# Which nanobody mutations suit the DUF2283 domain-containing protein?

Target, a bacterial DUF2283 domain-containing protein: MKPQVKYNKNSNILSIKLSKKKSVDSEIKGNIVIDFDENGEIVNIEIMKINLNEFAKIQKLASLRDLVKV
Starting nanobody, numbered sequentially along the chain: QVQLQESGGGLVQAGGSLRLSCAASGSLVSNGVMTWYRQAPGKQREWVATMLFGGIISYASSVEGRFTLSRDNAKNTVYLQMNSLKPEDTAVYYCNLLLRGKDYWGQGTQVTVSS

The predicted pose of the binder on its target:
Amino acid sequence: MKPQVKYNKNSNILSIKLSKKKSVDSEIKGNIVIDFDENGEIVNIEIMKINLNEFAKIQKLASLRDLVKV
Amino acid sequence: QVQLQESGGGLVQAGGSLRLSCAASGSLVSNGVMTWYRQAPGKQREWVATMLFGGIISYASSVEGRFTLSRDNAKNTVYLQMNSLKPEDTAVYYCNLLLRGKDYWGQGTQVTVSS
């Protein structure tokens, strides 16, 4: 599936969904939470403490969206 | 098999700079999530910085503005440029690659900052 980016301004969390599969495990890297399926593939990435200005900068990363498609 | 090798540590005076390298084999660094941690004697391991695939980077507040992550895909290597070093940056620095649900660790490289 294509990566789906959602921003929740009330919680300041940016989510990047990479798969529709069920998450069964997570790892935390500072303000980043990475969710995995049962095969160890990444299904979702959550970046916490992202304000609107930081989110706007991430949305302008066109090359990031192209890299994530692969 | 995935292997990581840190290098670039050493002794430096406060205010100085070092560049740490994390060279990977057995997989591309661009396929996973690269993280630097550090651990000082008698302390818990501390998260320093993470680079997601695609180039999104996050830093711990204690190092933001002084440390910079970068990547050289041709050399399959991630760098941690450490500027304005302080004695409290003294630690063993570890790189970690998170790939397909597994964490791969390097051996660590010692950084010592003298006052």
């Amino acid at each position: 599936m294509k990566p789906q980016v959602k921003y929740n301004k009330n919680s300041n969390i940016l989510s990047i969904k990479l798969s529709k599969k069920k998450s069964v495990d997570s790892e935390i890297k500072g303000n980043i939470v990475i969710d995995f399926d049962e095969n160890g593939e990444i299904v979702n990435i959550e970046i916490m403490k992202i304000n609107l200005n930081e989110f706007a900068k991430i949305q302008k990363l066109a090359s990031l969206r192209d890299l994530v498609k692969v | 098999q995935v292997q990581l090798q840190e290098s670039g540590g050493g002794l430096v005076q406060a205010g100085g700079s070092l560049r740490l390298s994390c060279a990977a084999s057995g997989s591309l660094v661009s396929n996973g999530v690269m993280t630097w941690y550090r651990q000082a004697p008698g302390k818990q391991r501390e998260w320093v910085a993470t680079m997601l695939f695609g180039g999104i980077i996050s830093y711990a507040s204690s190092v933001e503005g002084r440390f910079t992550l970068s990547r050289d895909n041709a050399k399959n290597t991630v760098y941690l440029q450490m500027n304005s070093l302080k004695p409290e940056d003294t630690a063993v620095y570890y790189c970690n690659l998170l790939l397909r649900g597994k964490d791969y660790w390097g051996q660590g490289t010692q950084v010592t900052v003298s006052s």

Structures and binding effects alike are computed here, read from a model's prediction of the interface, and none has been measured.

## Isoleucine 56 to valine, with asparagine 96 to serine

The first round changes two binder residues in the starting design. Ile56, in the second CDR loop, rests against the target's Ile47, Ile58 and Leu64. Asn96, in the third CDR loop, hydrogen-bonds to the target's Lys29. Should isoleucine 56 to valine with asparagine 96 to serine be considered a gain-of-binding variant?

No, it is predicted to lose binding, and the starting design remains the running best. The model does not place either new side chain clearly enough to read its contacts. Both are shorter than the ones they replace, so they may reach their partners less well, but the pair cannot be split into separate effects.

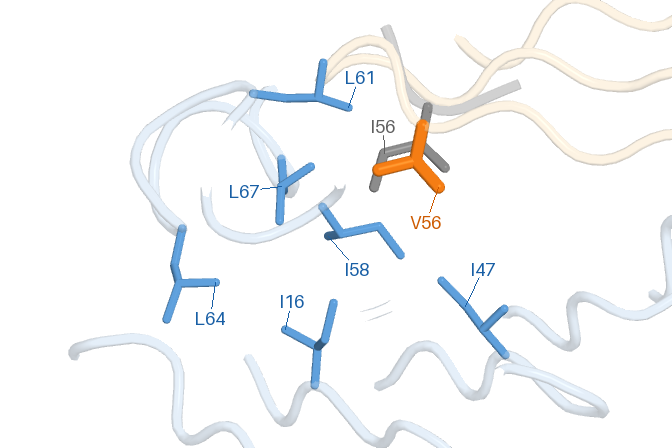
Close-up of isoleucine 56 to valine, with the old side chain in gray, the new one in orange and the target's Ile16, Ile47, Ile58, Leu61, Leu64 and Leu67 in blue. Here and below, any dashes link polar atoms that lie close in one sampled model; only those that persist from model to model count as bonds in the text.

## Isoleucine 56 to leucine, with serine 58 to glycine

Ile56 changes again, this time to a side chain of equal size but different branching. Its partner in this round is Ser58, also in the second CDR loop, which hydrogen-bonds to the target's Asn31 and sits against Ile32. Explain what isoleucine 56 to leucine with serine 58 to glycine does to the binding of the binder.

It is predicted to impair binding, so neither mutation is kept. No reliable contacts can be read for Leu56 or Gly58. Glycine has no side chain to lay against Ile32, which may be part of the cost, though the round does not show how much belongs to each mutation.

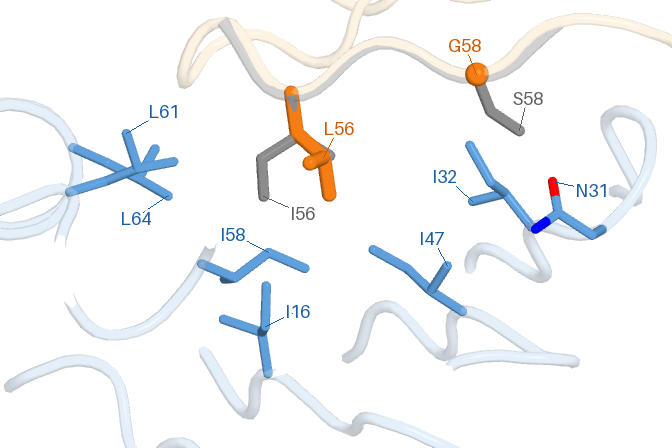
Close-up of isoleucine 56 to leucine and serine 58 to glycine, laid onto the earlier design's pose, with the target's Ile16, Asn31, Ile32, Ile47, Ile58, Leu61 and Leu64.

## Valine 33 to alanine

Val33 is in the first CDR loop, where it meets the target's Ile34, one nonpolar side chain against another. Alanine keeps the nonpolar character but is smaller. quick q: does valine 33 to alanine make the binder bind the target better?

No, predicted binding stays about the same, and the running best is unchanged. Ala33 has only a faint contact with Ile34. Elsewhere, the binder's Phe53 loses its contact with the target's Val68, and Gly101 loses a backbone-to-backbone hydrogen bond with Gly40. Since these losses leave the ranking level, the valine's extra bulk probably contributes little.

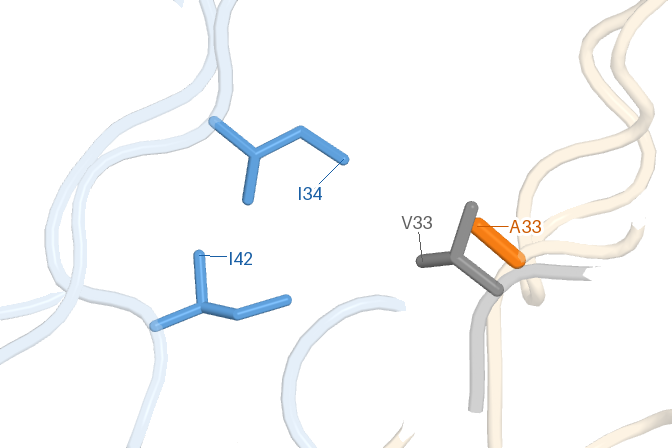
Close-up of valine 33 to alanine, with the target's Ile34 and Ile42.

## Leucine 52 to tryptophan, with glycine 101 to valine

Leu52, in the second CDR loop, lies against the target's Ile32. Gly101, in the third, has no side chain and joins the target's Gly40 through a hydrogen bond between the two backbones. Both positions receive something larger. Describe the binding consequence of the leucine 52 to tryptophan and glycine 101 to valine variant.

Decline, as predicted; the running best stands. Neither new residue settles into a position the model is sure of. Added bulk at two places in the interface may cause crowding, but the round cannot say which mutation matters more.

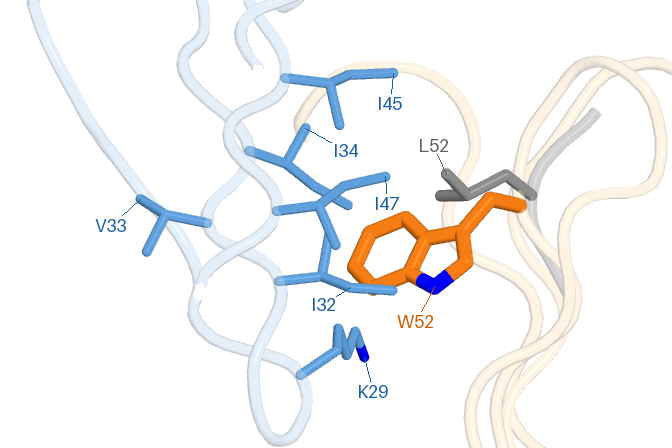
Close-up of leucine 52 to tryptophan, laid onto the earlier design's pose, with the target's Lys29, Ile32, Val33, Ile34, Ile45 and Ile47.

## Glycine 101 to alanine

Gly101 is changed again, now alone and by the smallest possible step, the addition of one methyl group. In the running best it still has its backbone hydrogen bond with the target's Gly40. Could you please describe how the glycine 101 to alanine variant fares against the target compared with the running best?

It fares far better, by prediction, and Ala101 is carried forward. The new residue rests against the target's Phe36, while the backbone hydrogen bond to Gly40 is no longer seen. A small nonpolar group next to an aromatic ring is a sensible match, and this contact may outweigh the lost bond.

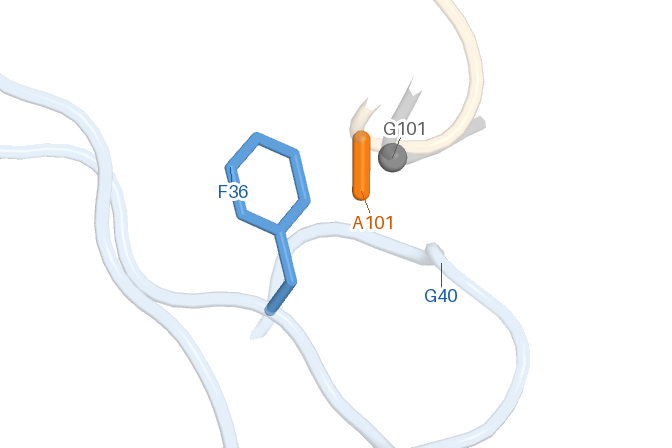
Close-up of glycine 101 to alanine, with the target's Phe36 and Gly40.

## Glycine 54 to phenylalanine, with leucine 98 to glutamate

With Ala101 in place, two more binder residues change. Gly54, in the second CDR loop, only grazes the target's Asp66 and Leu67. Leu98, in the third, covers Glu27, Lys29 and Phe36. Should glycine 54 to phenylalanine with leucine 98 to glutamate be considered a gain-of-binding variant?

No, it is predicted to lose binding, and by a wide margin; both mutations are dropped. Neither new side chain has a dependable position. Glutamate brings a negative charge close to the target's Glu27 and the nonpolar Phe36, a likely poor fit, although the phenylalanine may share the blame.

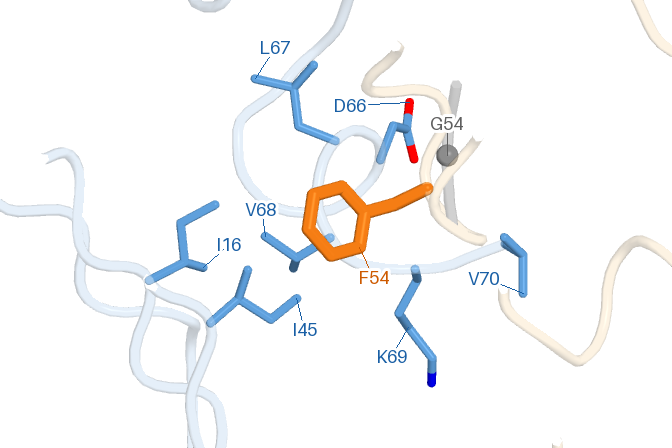
Close-up of glycine 54 to phenylalanine, laid onto the earlier design's pose, with the target's Ile16, Ile45, Asp66, Leu67, Val68, Lys69 and Val70.

## Phenylalanine 53 to glutamate, with asparagine 96 to glutamine

Phe53, in the second CDR loop, presses its ring against the target's Ile42 and Val70. Asn96 still holds its hydrogen bond to Lys29, and glutamine would offer the same polar group on a longer chain. Explain what phenylalanine 53 to glutamate with asparagine 96 to glutamine does to the binding of the binder.

It is predicted to impair binding severely, and the running best keeps both original residues. The model commits to no contacts for Glu53 or Gln96. A charged side chain facing nonpolar Ile42 and Val70 is a plausible cause, but the glutamine changed at the same time and its share is unknown.

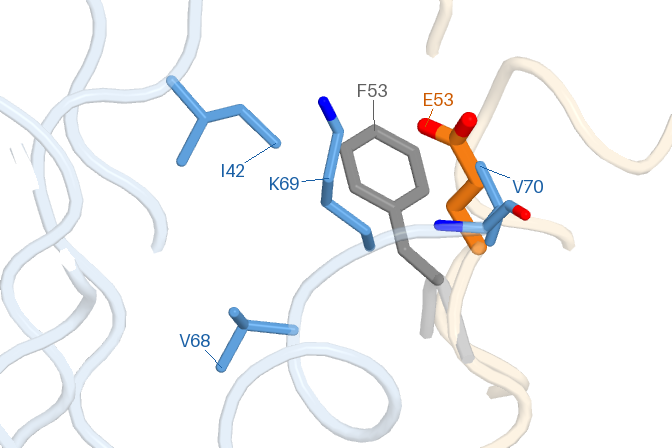
Close-up of phenylalanine 53 to glutamate, laid onto the earlier design's pose, with the target's Ile42, Val68, Lys69 and Val70.

## Serine 30 to tryptophan, with isoleucine 56 to leucine

Ser30, in the first CDR loop, has no lasting contact with the target. Ile56, which now touches the target's Ile58 and Leu67, is switched to leucine once more, in different company. quick q: does serine 30 to tryptophan with isoleucine 56 to leucine make the binder bind the target better?

No, it is predicted to bind worse, and neither mutation is kept. Trp30 finds no lasting contact either. Leu56 touches Ile47 as well as Ile58 and Leu67, one neighbor more than before, so the contacts do not explain the drop.

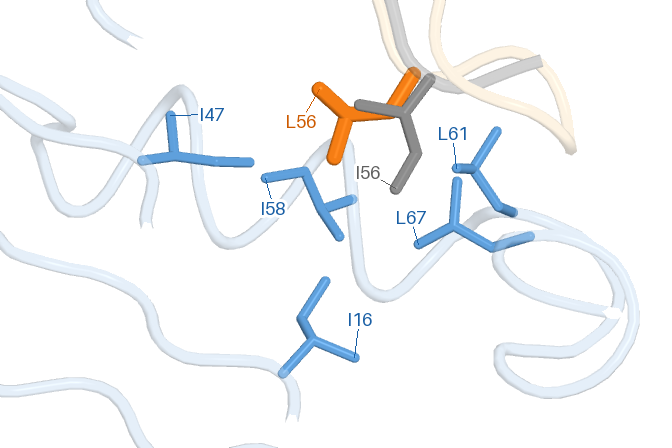
Close-up of isoleucine 56 to leucine, with the target's Ile16, Ile47, Ile58, Leu61 and Leu67.

## Leucine 52 to tyrosine

Leu52 now lies against two target residues, Ile32 and Ile45. Tyrosine is larger, aromatic and carries a polar hydroxyl group, and here it is the only change. Describe the binding consequence of the leucine 52 to tyrosine variant.

Decline, in the prediction, and a large one; Leu52 stays. No contacts for Tyr52 can be stated with confidence. The likely trouble is a bulkier, partly polar side chain in a place where leucine meets two isoleucines.

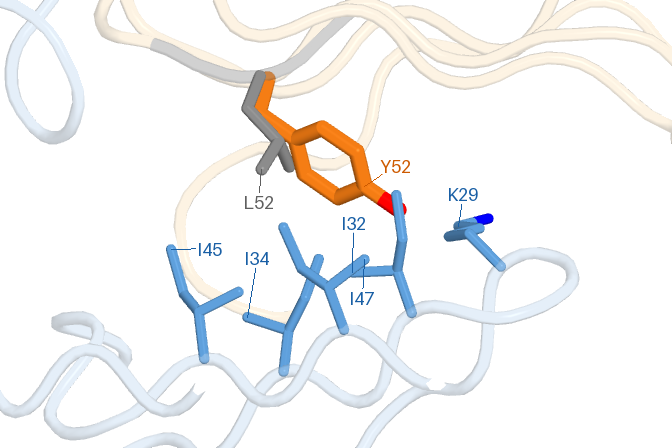
Close-up of leucine 52 to tyrosine, laid onto the earlier design's pose, with the target's Lys29, Ile32, Ile34, Ile45 and Ile47.

## Arginine 100 to lysine

Arg100, in the third CDR loop, makes only marginal contact with the target's Asn39, Gly40 and Glu41. Lysine keeps the positive charge on a differently shaped side chain. Could you please describe how the arginine 100 to lysine variant fares against the target compared with the running best?

It fares better, the model predicts, and Lys100 joins Ala101 in the running best. Lys100 sits against Glu41 and forms a salt bridge with it, and the binder's Ile56 gains contact with Ile47. Arginine is positive too, so the benefit probably comes from a closer approach to Glu41 rather than from charge alone.

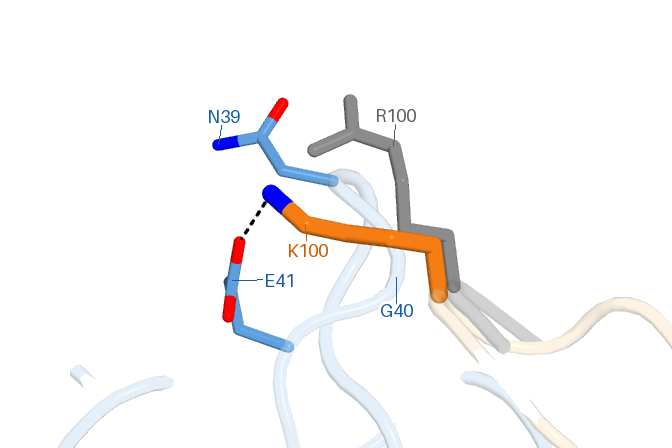
Close-up of arginine 100 to lysine, with the target's Asn39, Gly40 and Glu41.

## Glycine 54 to alanine, with leucine 98 to proline

Gly54 and Leu98 are paired again with different replacements. Gly54 lies at the fringe of the target's Leu61, Asp66 and Leu67, while Leu98 still covers Glu27, Lys29 and Phe36. Should glycine 54 to alanine with leucine 98 to proline be considered a gain-of-binding variant?

No, it is predicted to lose binding, again by a wide margin, and the running best is unchanged. Both new residues are left without a trustworthy position. Proline is nonpolar like leucine but more compact and rigid, so it may not cover the same neighbors; alanine's part remains unseparated.

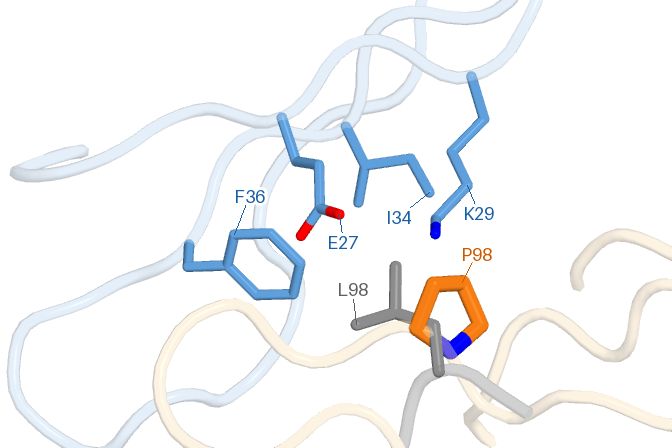
Close-up of leucine 98 to proline, with the target's Glu27, Lys29, Ile34 and Phe36.

## Phenylalanine 53 to histidine

Phe53 now touches the target's Ile42, Leu67 and Val68, all nonpolar. Histidine retains an aromatic ring but makes it smaller and more polar, and nothing else changes. Explain what phenylalanine 53 to histidine does to the binding of the binder.

It is predicted to impair binding severely, so Phe53 remains. The model offers no firm contacts for His53. Because the mutation stands alone, the loss belongs to this position, and the ring's added polarity among nonpolar neighbors is the likely reason.

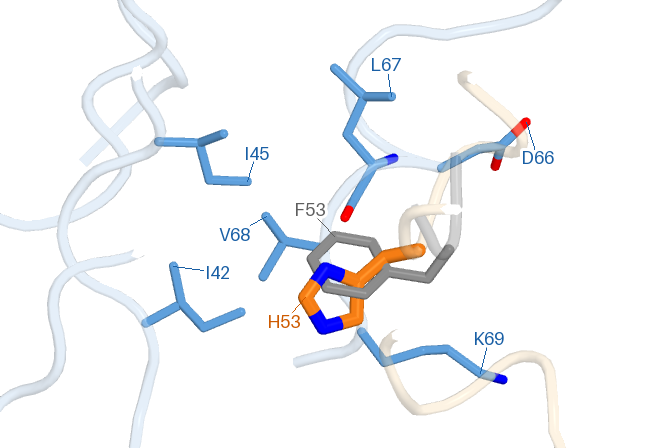
Close-up of phenylalanine 53 to histidine, laid onto the earlier design's pose, with the target's Ile42, Ile45, Asp66, Leu67, Val68 and Lys69.

## Alanine 101 to leucine

Ala101, gained earlier, sits against the target's Phe36 and Gly40. Leucine extends the same nonpolar character further. quick q: does alanine 101 to leucine make the binder bind the target better?

No, it is predicted to bind worse, and Ala101 stays. Leu101 keeps Phe36 and Gly40 and also reaches Asp25, but Lys100 no longer rests against Glu41. The larger side chain probably costs more by disturbing its neighbor than it earns by touching a charged aspartate.

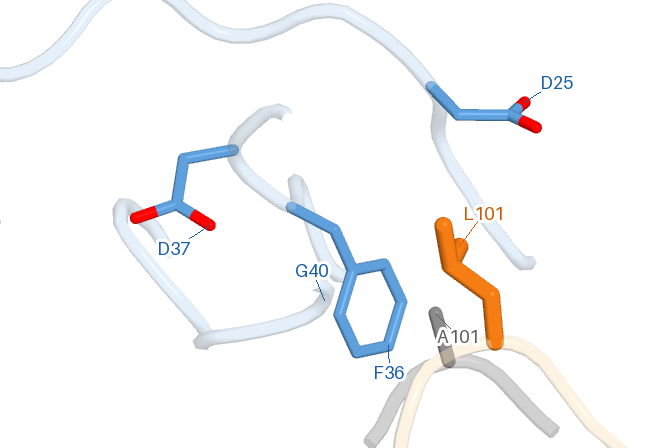
Close-up of alanine 101 to leucine, with the target's Asp25, Phe36, Asp37 and Gly40.

## Serine 30 to glutamine, with aspartate 103 to tryptophan

Ser30 now comes just within reach of the target's Lys69. Asp103, in the third CDR loop, forms a salt bridge with Lys29 while lying uncomfortably near the like-charged Glu27. Describe the binding consequence of the serine 30 to glutamine and aspartate 103 to tryptophan variant.

Decline, by prediction, and a steep one; both original residues are retained. Neither replacement has a position worth interpreting. Tryptophan has no negative charge to pair with Lys29, which may account for much of the loss, though glutamine's effect is not isolated.

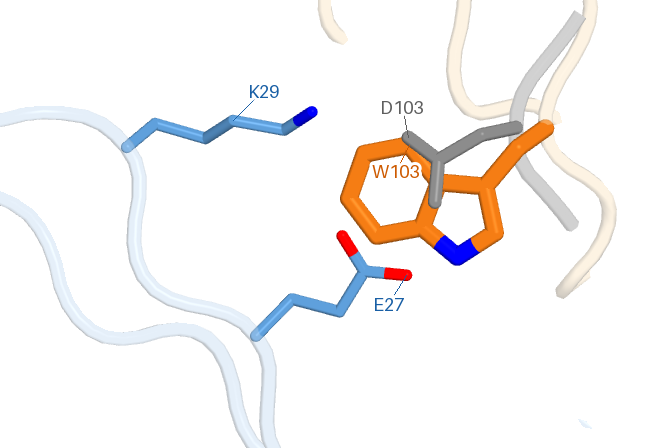
Close-up of aspartate 103 to tryptophan, laid onto the earlier design's pose, with the target's Glu27 and Lys29.

## Phenylalanine 53 to tyrosine, with alanine 101 to aspartate

Phe53 still meets Ile42, Leu67 and Val68 on the target, and Ala101 still meets Phe36 and Gly40. One mutation adds a hydroxyl group to a ring, the other a negative charge to a small side chain. Could you please describe how the phenylalanine 53 to tyrosine and alanine 101 to aspartate variant fares against the target compared with the running best?

It fares far worse, according to the model, and is set aside. Contacts for Tyr53 and Asp101 cannot be read reliably. Both mutations bring polarity to places with nonpolar neighbors, a probable cause that does not tell the two apart.

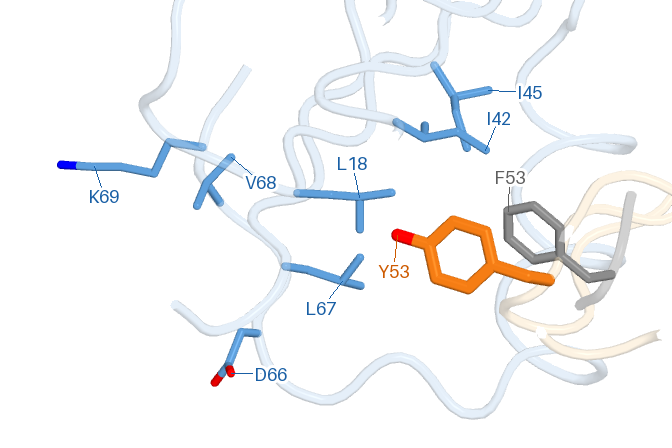
Close-up of phenylalanine 53 to tyrosine, with the target's Leu18, Ile42, Ile45, Asp66, Leu67, Val68 and Lys69.

## Phenylalanine 53 to proline, with serine 58 to valine

Phe53 has the same three nonpolar neighbors as before, and proline would replace its ring with a much smaller one. Ser58 still hydrogen-bonds to Asn31 and sits against Ile32; valine would exchange its polar group for a nonpolar one. Should phenylalanine 53 to proline with serine 58 to valine be considered a gain-of-binding variant?

Yes, it is predicted to gain binding, and both mutations enter the running best. Pro53 just brushes Ile42 and Leu67, whereas Val58 lies against Ile32 and Ile47. The binder's Trp47 gains Asn31, but Tyr37 loses its hydrogen bond to Lys29, Thr50 its contact with Lys29, and Ile56 its contact with Ile47. Valine's nonpolar match with two isoleucines may drive the gain; whether proline helps is unresolved.

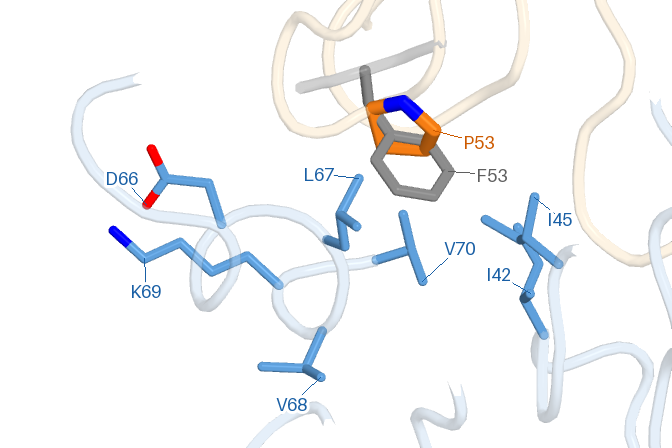
Close-up of phenylalanine 53 to proline, with the target's Ile42, Ile45, Asp66, Leu67, Val68, Lys69 and Val70.

## Glycine 55 to aspartate

Gly55, in the second CDR loop, is at the margin of the interface, just near the target's Leu61. Aspartate gives it a charged side chain. Explain what glycine 55 to aspartate does to the binding of the binder.

It is predicted to leave binding about unchanged, so Gly55 stays. Asp55 comes no closer to Leu61 than glycine did, and the binder's Leu52 picks up contact with Ile47. A position so far out probably has little influence either way.

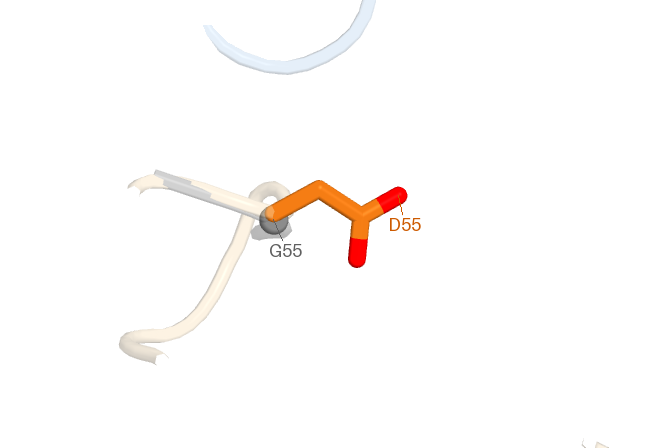
Close-up of glycine 55 to aspartate, where no target residue is close enough to be drawn.

## Which design ends up as the overall best?

It is the running best with proline 53, valine 58, lysine 100 and alanine 101, predicted to bind far better than the starting design, with moderate confidence in its interface.

Final nanobody: QVQLQESGGGLVQAGGSLRLSCAASGSLVSNGVMTWYRQAPGKQREWVATMLPGGIIVYASSVEGRFTLSRDNAKNTVYLQMNSLKPEDTAVYYCNLLLKAKDYWGQGTQVTVSS

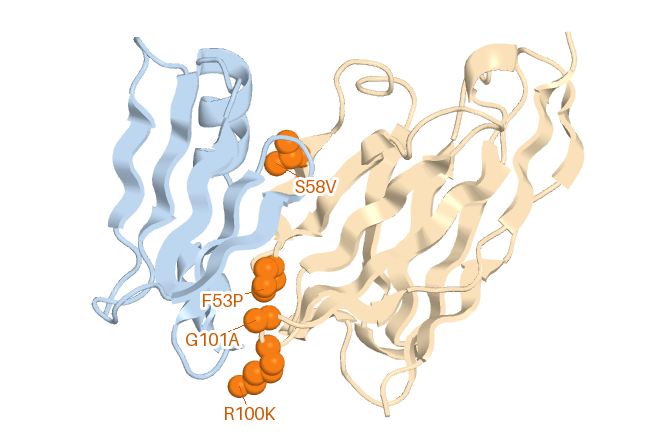
The whole final complex, with the target in pale blue, the binder in pale orange and the side chains that differ from the start as orange spheres.

## What does this target want from a binder?

The predictions favor nonpolar side chains of fitting size against the target's isoleucines. Leu52 faces Ile32 and Ile45, and tyrosine there, tried alone, is strongly disfavored. Val58 suits Ile32 and Ile47, though it arrived together with Pro53. Ile56 is best left alone, with the caution that each replacement was tried alongside another mutation.

Around Phe36, Leu98 and a small Ala101 are favored. At 101, alanine beats both glycine and leucine in single changes, so a little nonpolar bulk helps and more does not. The case for Leu98 is less certain, because both alternatives came with a change at Gly54.

Charge belongs where the target offers its opposite: Lys100 toward Glu41, and Asp103 toward Lys29, the latter supported only by a paired change. Asn96 also serves Lys29 through a hydrogen bond, with similar doubt about its replacements.

Position 53 calls for restraint. Histidine alone is heavily penalized, and glutamate and tyrosine fail in pairs, so polar groups look unwise there; proline is accepted alongside Val58, its own effect unknown. Positions 33 and 55 tolerate the single changes tried, and are less promising places to seek large gains.